# Side-chain changes in a minibinder against 6,7-dimethyl-8-ribityllumazine synthase

The target was 6,7-dimethyl-8-ribityllumazine synthase from Parvularculaceae.

Target sequence: MRSDALQQADDGAHDGHGLRVAVVQTRWNEEIIAMLRDACLATLREQGVKKIDTLTIPGAYEFPLTCQALGQSGKYDAVIAIGCVIRGDTPHFDYVAGEAARGITDAALATGVPVIFGVLTVNTHEQAESRANPVKDNKGREFALAAIEMANLITTIKEA

Starting binder: MSPEDEEYRRERLLHLAKAAADKYVEERIEAAGGSGELAEKWKKMAVKVKSDAKDVDADQLAEFLRFLRAN

Predicted starting complex, target first:
């Protein structure tokens, strides 16, 4: 549902010119993360974003502090958090996924800078592959479009 | 565009996308050291991606090709 709406609303809302975007990725599940990141960066560039900084963090536990620091820096119009948490890989899946989501939400609210939750939370590696697969779900592109849309929306709201 | 013209476009895009996907994956295999667990994961992903590409339309193939060429 949500991805259809994003595809249909791409006029003007996805104009990235003048935006400054930080992309934070985790280190685990490297081929999955690489596909998400590559699609995200390609999409940001396609939409006109020229200032893109990339950072790598050890894992999803480090998203809250990192995203808050990036949002507080005053350097970015949006932050994209790219990660992959697979239930079969961790006995504490619900805790890891939940704390990452909560921390990302808190960072956005505390800073007023959109933080896109690009953390795959899936039951199997095959599900993660499908989400990242540029020929299937291509979620990395969706994360980039959401970041641009939210950055532009927040500006519009603040200027109203 | 006729059905024959659209299928021709799709077949051309599929050919280009397969070649670009091989290049995309080969570069990442090399960056991983040419062998090892990550390299094998990339090899499996290449097979899966090319297989899935056979089942999508020309517009999806064009988008996929743009992704591959950007990376």
């Amino acid at each position: 549902m949500r991805s259809d709406a994003l595809q249909q609303a791409d006029d003007g809302a996805h104009d990235g010119h003048g935006l400054r975007v930080a992309v934070v990725q985790t280190r685990w599940n490297e081929e999955i993360i690489a596909m998400l990141r590559d699609a995200c960066l390609a999409t940001l560039r396609e939409q006109g974003v020229k200032k893109i900084d990339t950072l790598t963090i050890p894992g999803a536990y480090e998203f809250p502090l990192t995203c808050q620091a990036l949002g507080q820096s005053g350097k970015y119009d949006a932050v994209i958090a790219i990660g992959c948490v697979i239930r079969g890989d961790t006995p504490h899946f619900d805790y890891v996924a939940g704390e990452a989501a909560r921390g990302i939400t808190d960072a956005a609210l505390a800073t007023g800078v959109p933080v896109i939750f690009g953390v795959l939370t899936v039951n199997t590696h095959e599900q993660a592959e499908s989400r990242a697969n540029p020929v299937k779900d291509n979620k990395g592109r969706e994360f980039a479009l959401a970041a641009i849309e939210m950055a532009n929306l927040i500006t519009t709201i603040k200027e109203a | 565009m006729s059905p024959e013209d659209e299928e021709y476009r799709r077949e051309r895009l599929l050919h280009l996308a397969k070649a670009a996907a091989d290049k995309y994956v080969e570069e990442r295999i090399e960056a991983a050291g040419g062998s090892g667990e990550l390299a094998e994961k990339w090899k499996k992903m290449a097979v899966k991606v090319k297989s899935d590409a056979k089942d999508v339309d020309a517009d999806q193939l064009a988008e996929f090709l743009r992704f591959l060429r950007a990376n």

Nobody measured binding here; every structure and outcome below was computed.

## Asp52 to Trp

Changing the binder's Asp52 to Trp, in helix 2, was expected to weaken the complex greatly. The aspartate had hydrogen-bonded to target Asn133 and rested against Lys136, whereas the mutant had no reliable placement. A bulky indole probably suited this polar loop poorly. The starting design remained the template, the best binder so far and the base for new mutants.

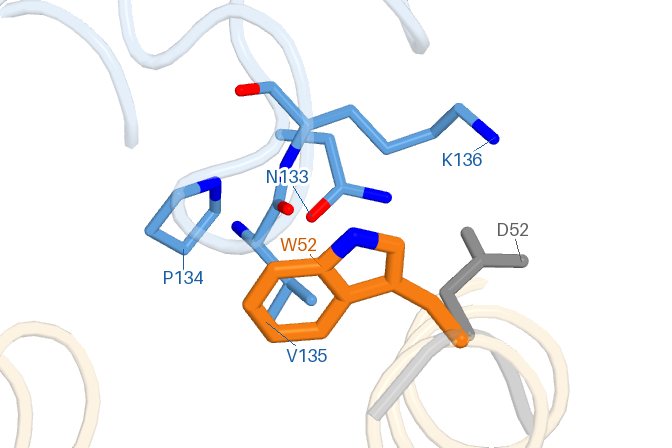
Asp52 (gray) to Trp (orange), overlaid on the template's pose, with target Asn133 through Lys136 in blue. In every panel, a dashed line is a polar contact in that particular model; the text follows the consensus of the predictions, so the two can differ.

## Tyr24 to Asp

Next was Tyr24 to Asp in helix 1, and its predicted binding was far weaker than the template's. Tyrosine had lain against target Asp38 and hydrogen-bonded to it. No dependable pose emerged with aspartate, plausibly because it removed those contacts and brought one acid toward another.

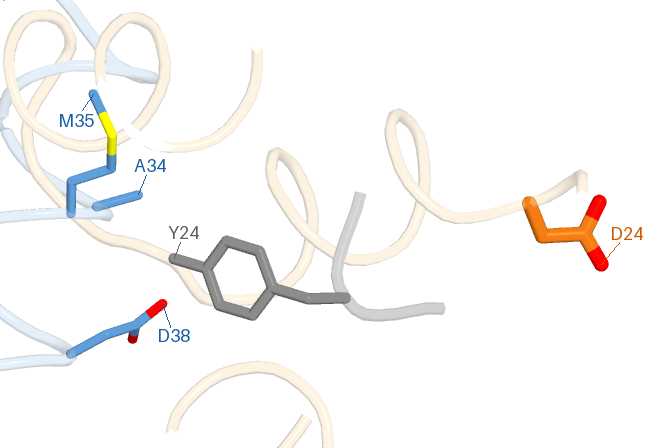
Tyr24 to Asp, overlaid on the template's pose, with target Ala34, Met35 and Asp38.

## Phe64 to Met

Per the model, Phe64 to Met in helix 3 probably lowered affinity sharply. The ring had covered Pro134 and Val135 in a target loop, and the mutant could not be placed with confidence. Methionine is also hydrophobic, so the ring's flat, rigid shape may have mattered.

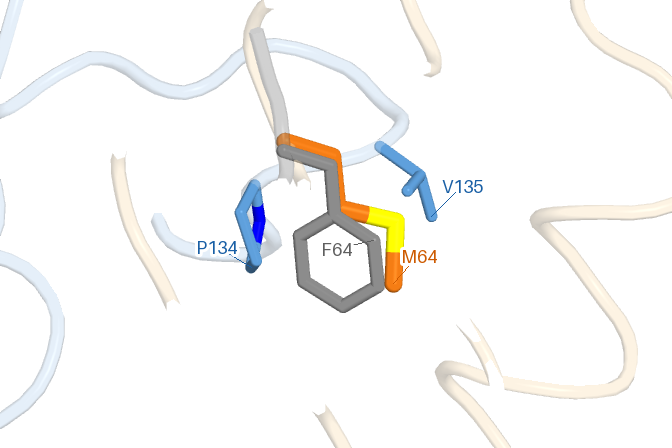
Phe64 to Met beside target Pro134 and Val135.

## Val49 to Met

Consider Val49 to Met in helix 2, which greatly improved predicted binding. Valine had only grazed target Asn133 and Val135, while methionine settled against Met35 and Pro134. The longer chain apparently filled a nonpolar space between the target's helix and loop. This mutant became the template.

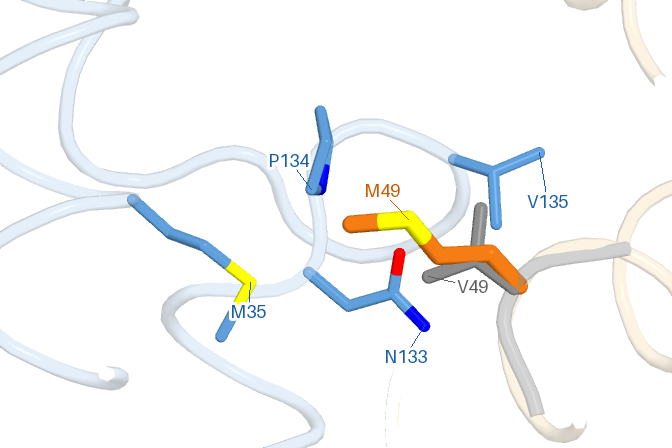
Val49 to Met with target Met35, Asn133, Pro134 and Val135.

## Leu16 to Glu

For Leu16 to Glu in helix 1, binding was expected to be far stronger than the template's. Neither residue touched the target consistently, so the contacts did not explain the gain. Glu16 was carried forward alongside Met49.

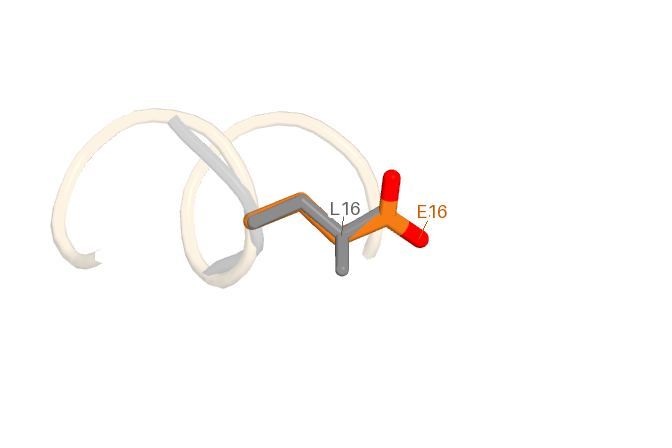
Leu16 to Glu, with no target residue near enough to draw.

## Tyr8 to Arg and Asn71 to Gln

Computed against the template, Tyr8 to Arg with Asn71 to Gln came out positive for binding. Position 8, in helix 1, had no lasting target contact either way. At the binder's tail, Asn71 had leaned on target Asp38, while Gln71 only brushed Asp38 and Ala42.

Elsewhere, binder Lys44 gained salt bridges to target Glu126 and Glu129, and binder Lys48 came against Glu129. Lysines suit that acidic patch and may have helped, but neither change could be credited alone. Both joined the template.

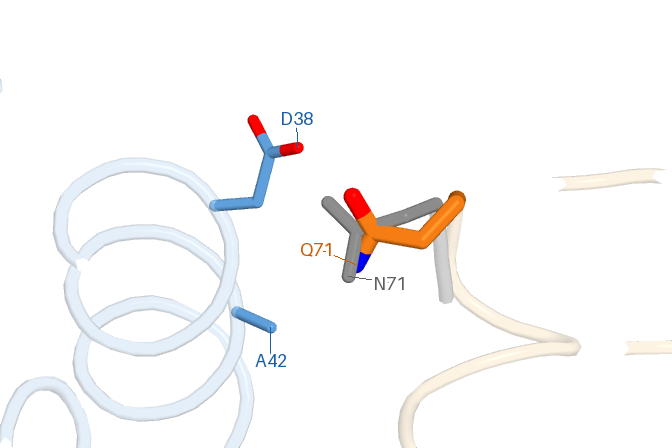
Asn71 to Gln near target Asp38 and Ala42.

## Met49 to Val

Reverting Met49 to Val was expected to weaken the complex. Packing against target Met35 and Pro134 gave way to glancing contact with Asn133 and Val135. Binder Lys44 also lost its salt bridges, and binder Met45 left target Asn133. This again suggested that reach mattered at position 49, and methionine stayed.

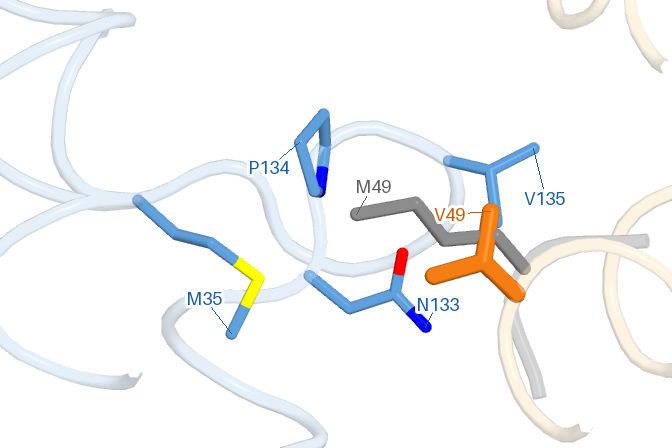
Met49 to Val with target Met35, Asn133, Pro134 and Val135.

## Phe67 to His

The mutant assessed here was Phe67 to His in helix 3, and its modelled binding was far weaker than the template's. Phenylalanine had sat against target Asp38, Ala39 and Pro134, and histidine kept only Ala39 and Pro134. Binder Gln71 moved onto Asp38, while the Lys44 bridges disappeared. A smaller, more polar ring was probably a poor cover for alanine and proline, and it was not kept.

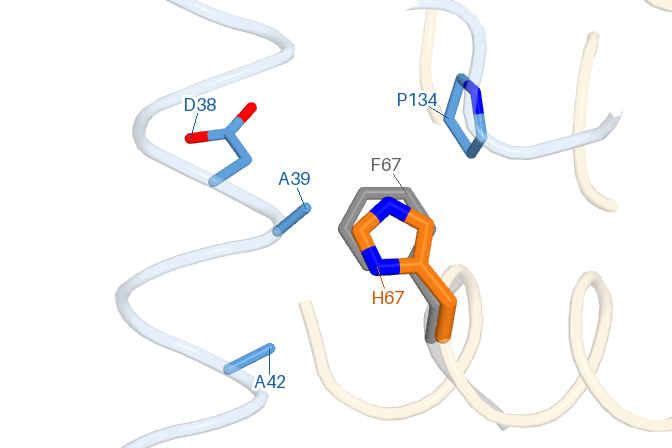
Phe67 to His among target Asp38, Ala39, Ala42 and Pro134.

## Trp42 to His

According to the model, Trp42 to His in helix 2 likely cut affinity severely. Tryptophan had spanned target Glu31, Ala34 and Met35, but histidine reached only Glu31, suggesting that the lost nonpolar coverage mattered. Binder Arg28 also drew near the like-charged target Arg37, and the Lys44 bridges broke. A new hydrogen bond from binder Glu63 to target Asn138 did not make up the difference.

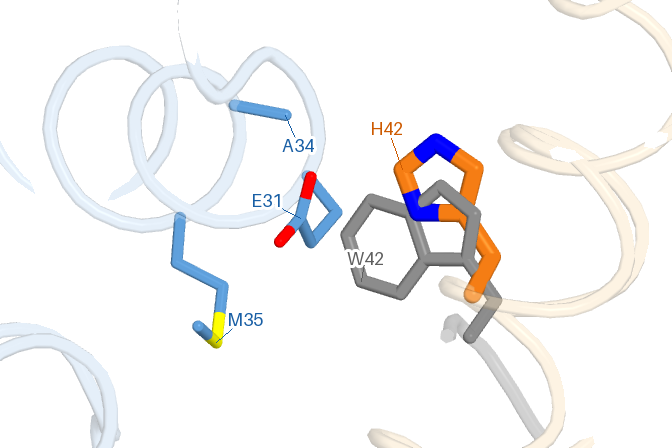
Trp42 to His beside target Glu31, Ala34 and Met35.

## Glu63 to Leu

Take Glu63 to Leu in helix 3, which left predicted binding about the same. A salt bridge to target Arg141 was replaced by packing against that arginine, perhaps an even trade. Binder Lys44 lost its bridge to target Glu126 too, hinting that this link was dispensable. The template kept Glu63.

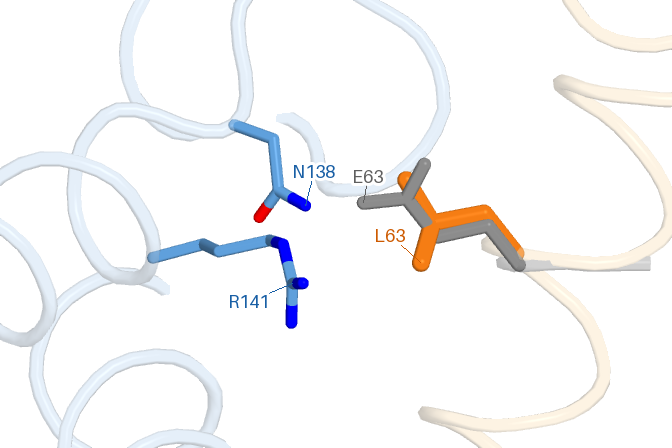
Glu63 to Leu near target Asn138 and Arg141.

## Phe67 to Leu

With Phe67 to Leu, the expectation was weaker binding than the template's. Like histidine, leucine held target Ala39 and Pro134 but gave up Asp38, which binder Gln71 picked up. The penalty was milder than with histidine, consistent with a site that preferred a hydrophobic side chain, ideally a large one. Phe67 stayed.

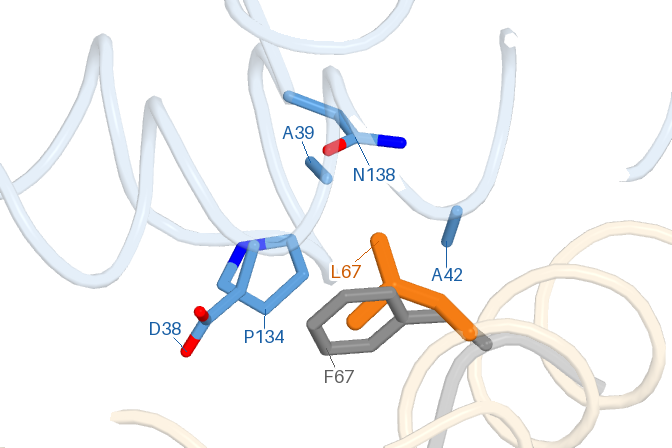
Phe67 to Leu with target Asp38, Ala39, Ala42, Pro134 and Asn138.

## Arg28 to Glu and Lys48 to Thr

The computed outcome of Arg28 to Glu in helix 1, together with Lys48 to Thr in helix 2, was strongly negative for binding. Arg28's salt bridge to target Asp38 became a close approach of negative charges. Lys48 had lain against target Glu129, whereas threonine merely skimmed Asn133.

The binder shifted, losing Tyr24's packing against target Asp38 and Arg66's bridge to target Glu46. Repulsion was a plausible cause, though neither change was tested alone, and neither was kept.

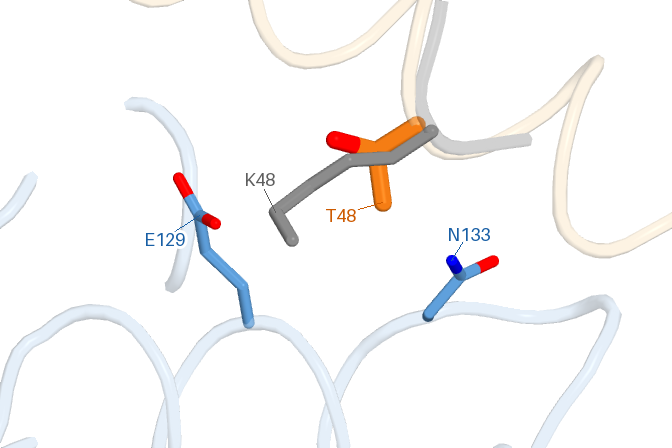
Lys48 to Thr beside target Glu129 and Asn133.

## Trp42 to Gln

Trp42 to Gln was predicted to weaken the complex substantially. As with histidine, contact with target Glu31 survived while Ala34 and Met35 were uncovered. The Lys44 bridges went, and like charges approached each other, including binder Asp52 and target Glu129. A polar amide seemed no substitute for the broad indole.

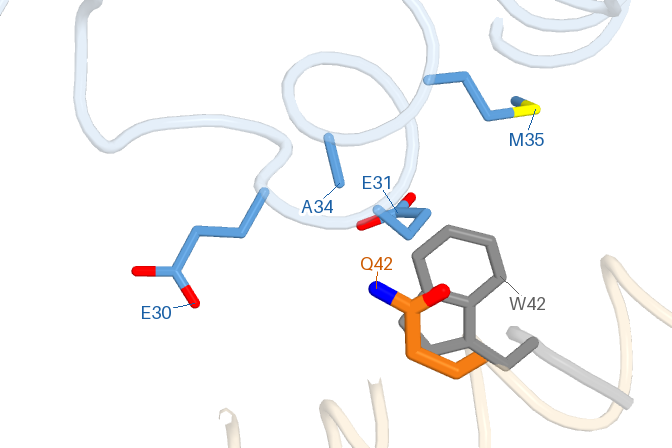
Trp42 to Gln with target Glu30, Glu31, Ala34 and Met35.

## Tyr24 to Phe and Asp52 to Tyr

This mutant paired Tyr24 to Phe with Asp52 to Tyr, and its predicted binding fell far below the template's. No trustworthy pose was found. Phenylalanine lacked the hydroxyl for bonding to target Asp38, and tyrosine put a large ring where aspartate had bonded to target Asn133. Either change, or both, could have been responsible.

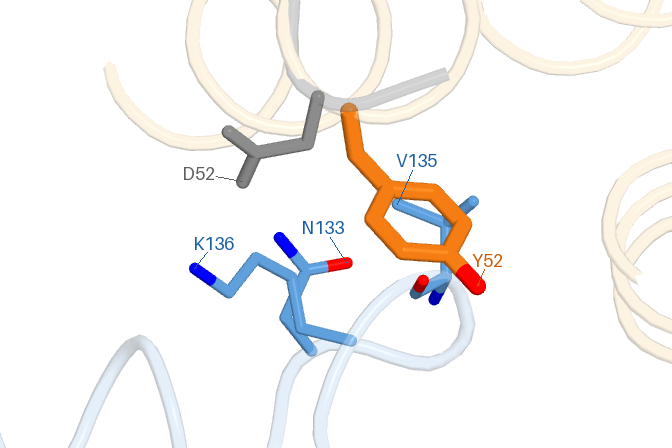
Asp52 to Tyr, overlaid on the template's pose, with target Asn133, Val135 and Lys136.

## Tyr24 to Ile

Per the model, Tyr24 to Ile probably reduced affinity a great deal. Isoleucine offered neither a ring nor a hydroxyl to target Asp38, and the binder's position became uncertain. Since isoleucine is neutral, charge repulsion was unlikely to be the whole story for the earlier aspartate mutant.

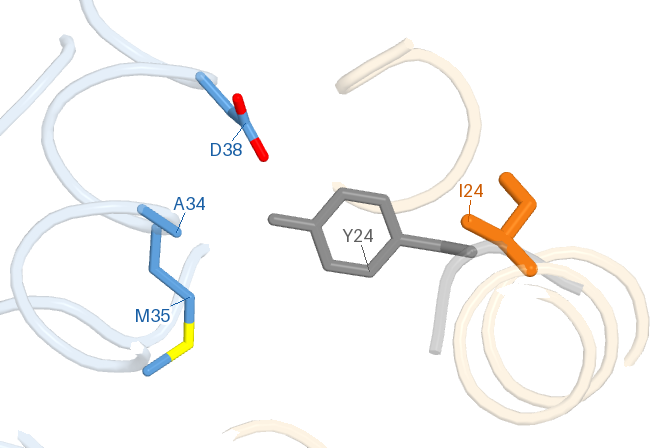
Tyr24 to Ile, overlaid on the template's pose, with target Ala34, Met35 and Asp38.

## Ala53 to Phe and Phe67 to Asn

Consider Ala53 to Phe in helix 2 with Phe67 to Asn, which together worsened modelled binding. Phe53 pressed against target Val135, which alanine had hardly reached. Asn67 let go of target Asp38 and Ala39 and hydrogen-bonded to Asn138 and the backbone of Pro134.

The binder moved, and its Lys41 gained a salt bridge to target Glu31, while its Tyr24 left target Asp38 for Pro134. The new contacts apparently did not repay those lost, though the changes' separate effects were unknown. The template stood.

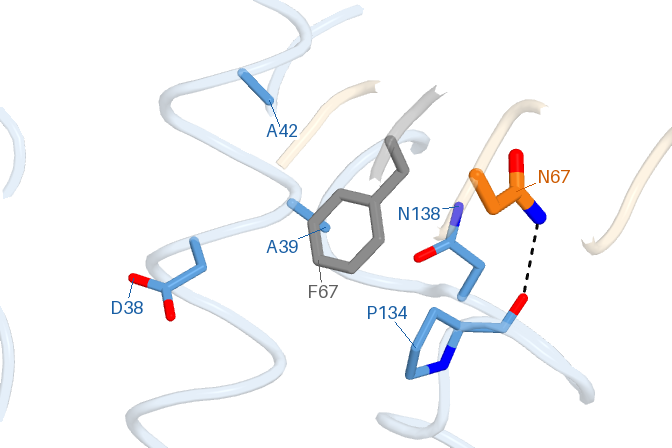
Phe67 to Asn with target Asp38, Ala39, Ala42, Pro134 and Asn138.

## Trp42 to Tyr and Arg66 to Asn

For Trp42 to Tyr with Arg66 to Asn, expected binding was far weaker than the template's. Tyrosine retained target Glu31 and Ala34 but missed Met35. In helix 3, Arg66 had bridged to target Glu46 while sitting near the like-charged Arg141, and asparagine made no consistent contact. Every Trp42 replacement lost Met35 and the Lys44 bridges, suggesting a shared cause, but here the missing Glu46 bridge may also have contributed.

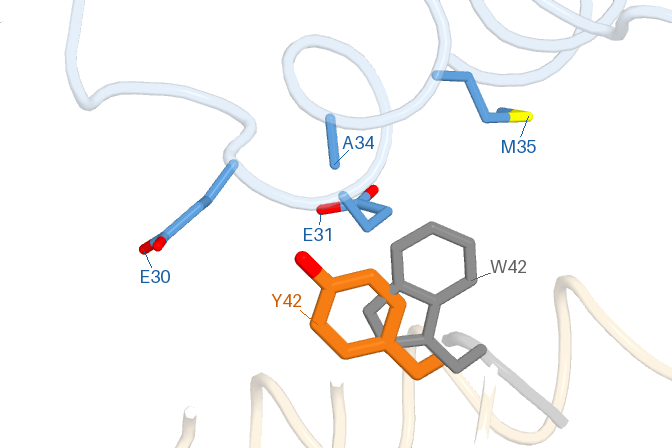
Trp42 to Tyr with target Glu30, Glu31, Ala34 and Met35.

## The resulting design and what the target favored

The best design carried Tyr8 to Arg, Leu16 to Glu, Val49 to Met and Asn71 to Gln. It was predicted to bind far better than the start, with a confidently modelled interface.

Final binder: MSPEDEERRRERLLHEAKAAADKYVEERIEAAGGSGELAEKWKKMAVKMKSDAKDVDADQLAEFLRFLRAQ

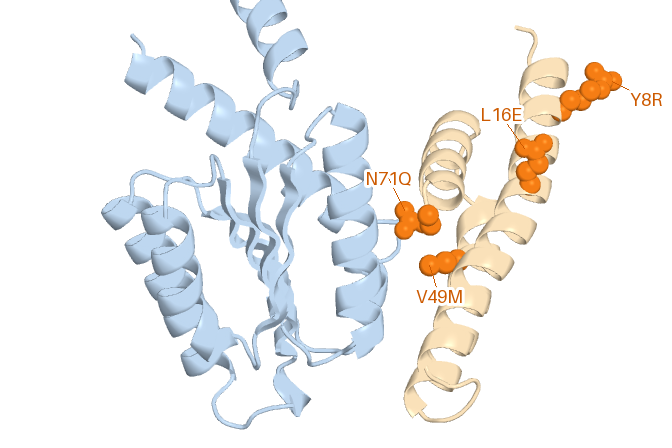
The final complex, with the target pale blue, the binder pale orange and the changed side chains as orange spheres.

The predictions favored large hydrophobic side chains over the target's Ala34, Met35, Ala39, Pro134 and Val135: tryptophan at binder position 42, methionine at 49, and phenylalanine at 64 and 67. Around that core, they favored binder Tyr24 and Arg28 facing target Asp38, and a small polar Asp52 beside target Asn133, although Arg28 was never tested alone.

The best model also set binder Lys44, Lys48 and Arg66 against target glutamates, while position 63 accepted either glutamate or leucine. Away from the interface, glutamate was strongly preferred to leucine at 16, for reasons the contacts did not reveal.

The predictions argued against smaller or more polar residues in the hydrophobic core, replacing Tyr24, bulky rings at 52, and probably any added negative charge near target Asp38.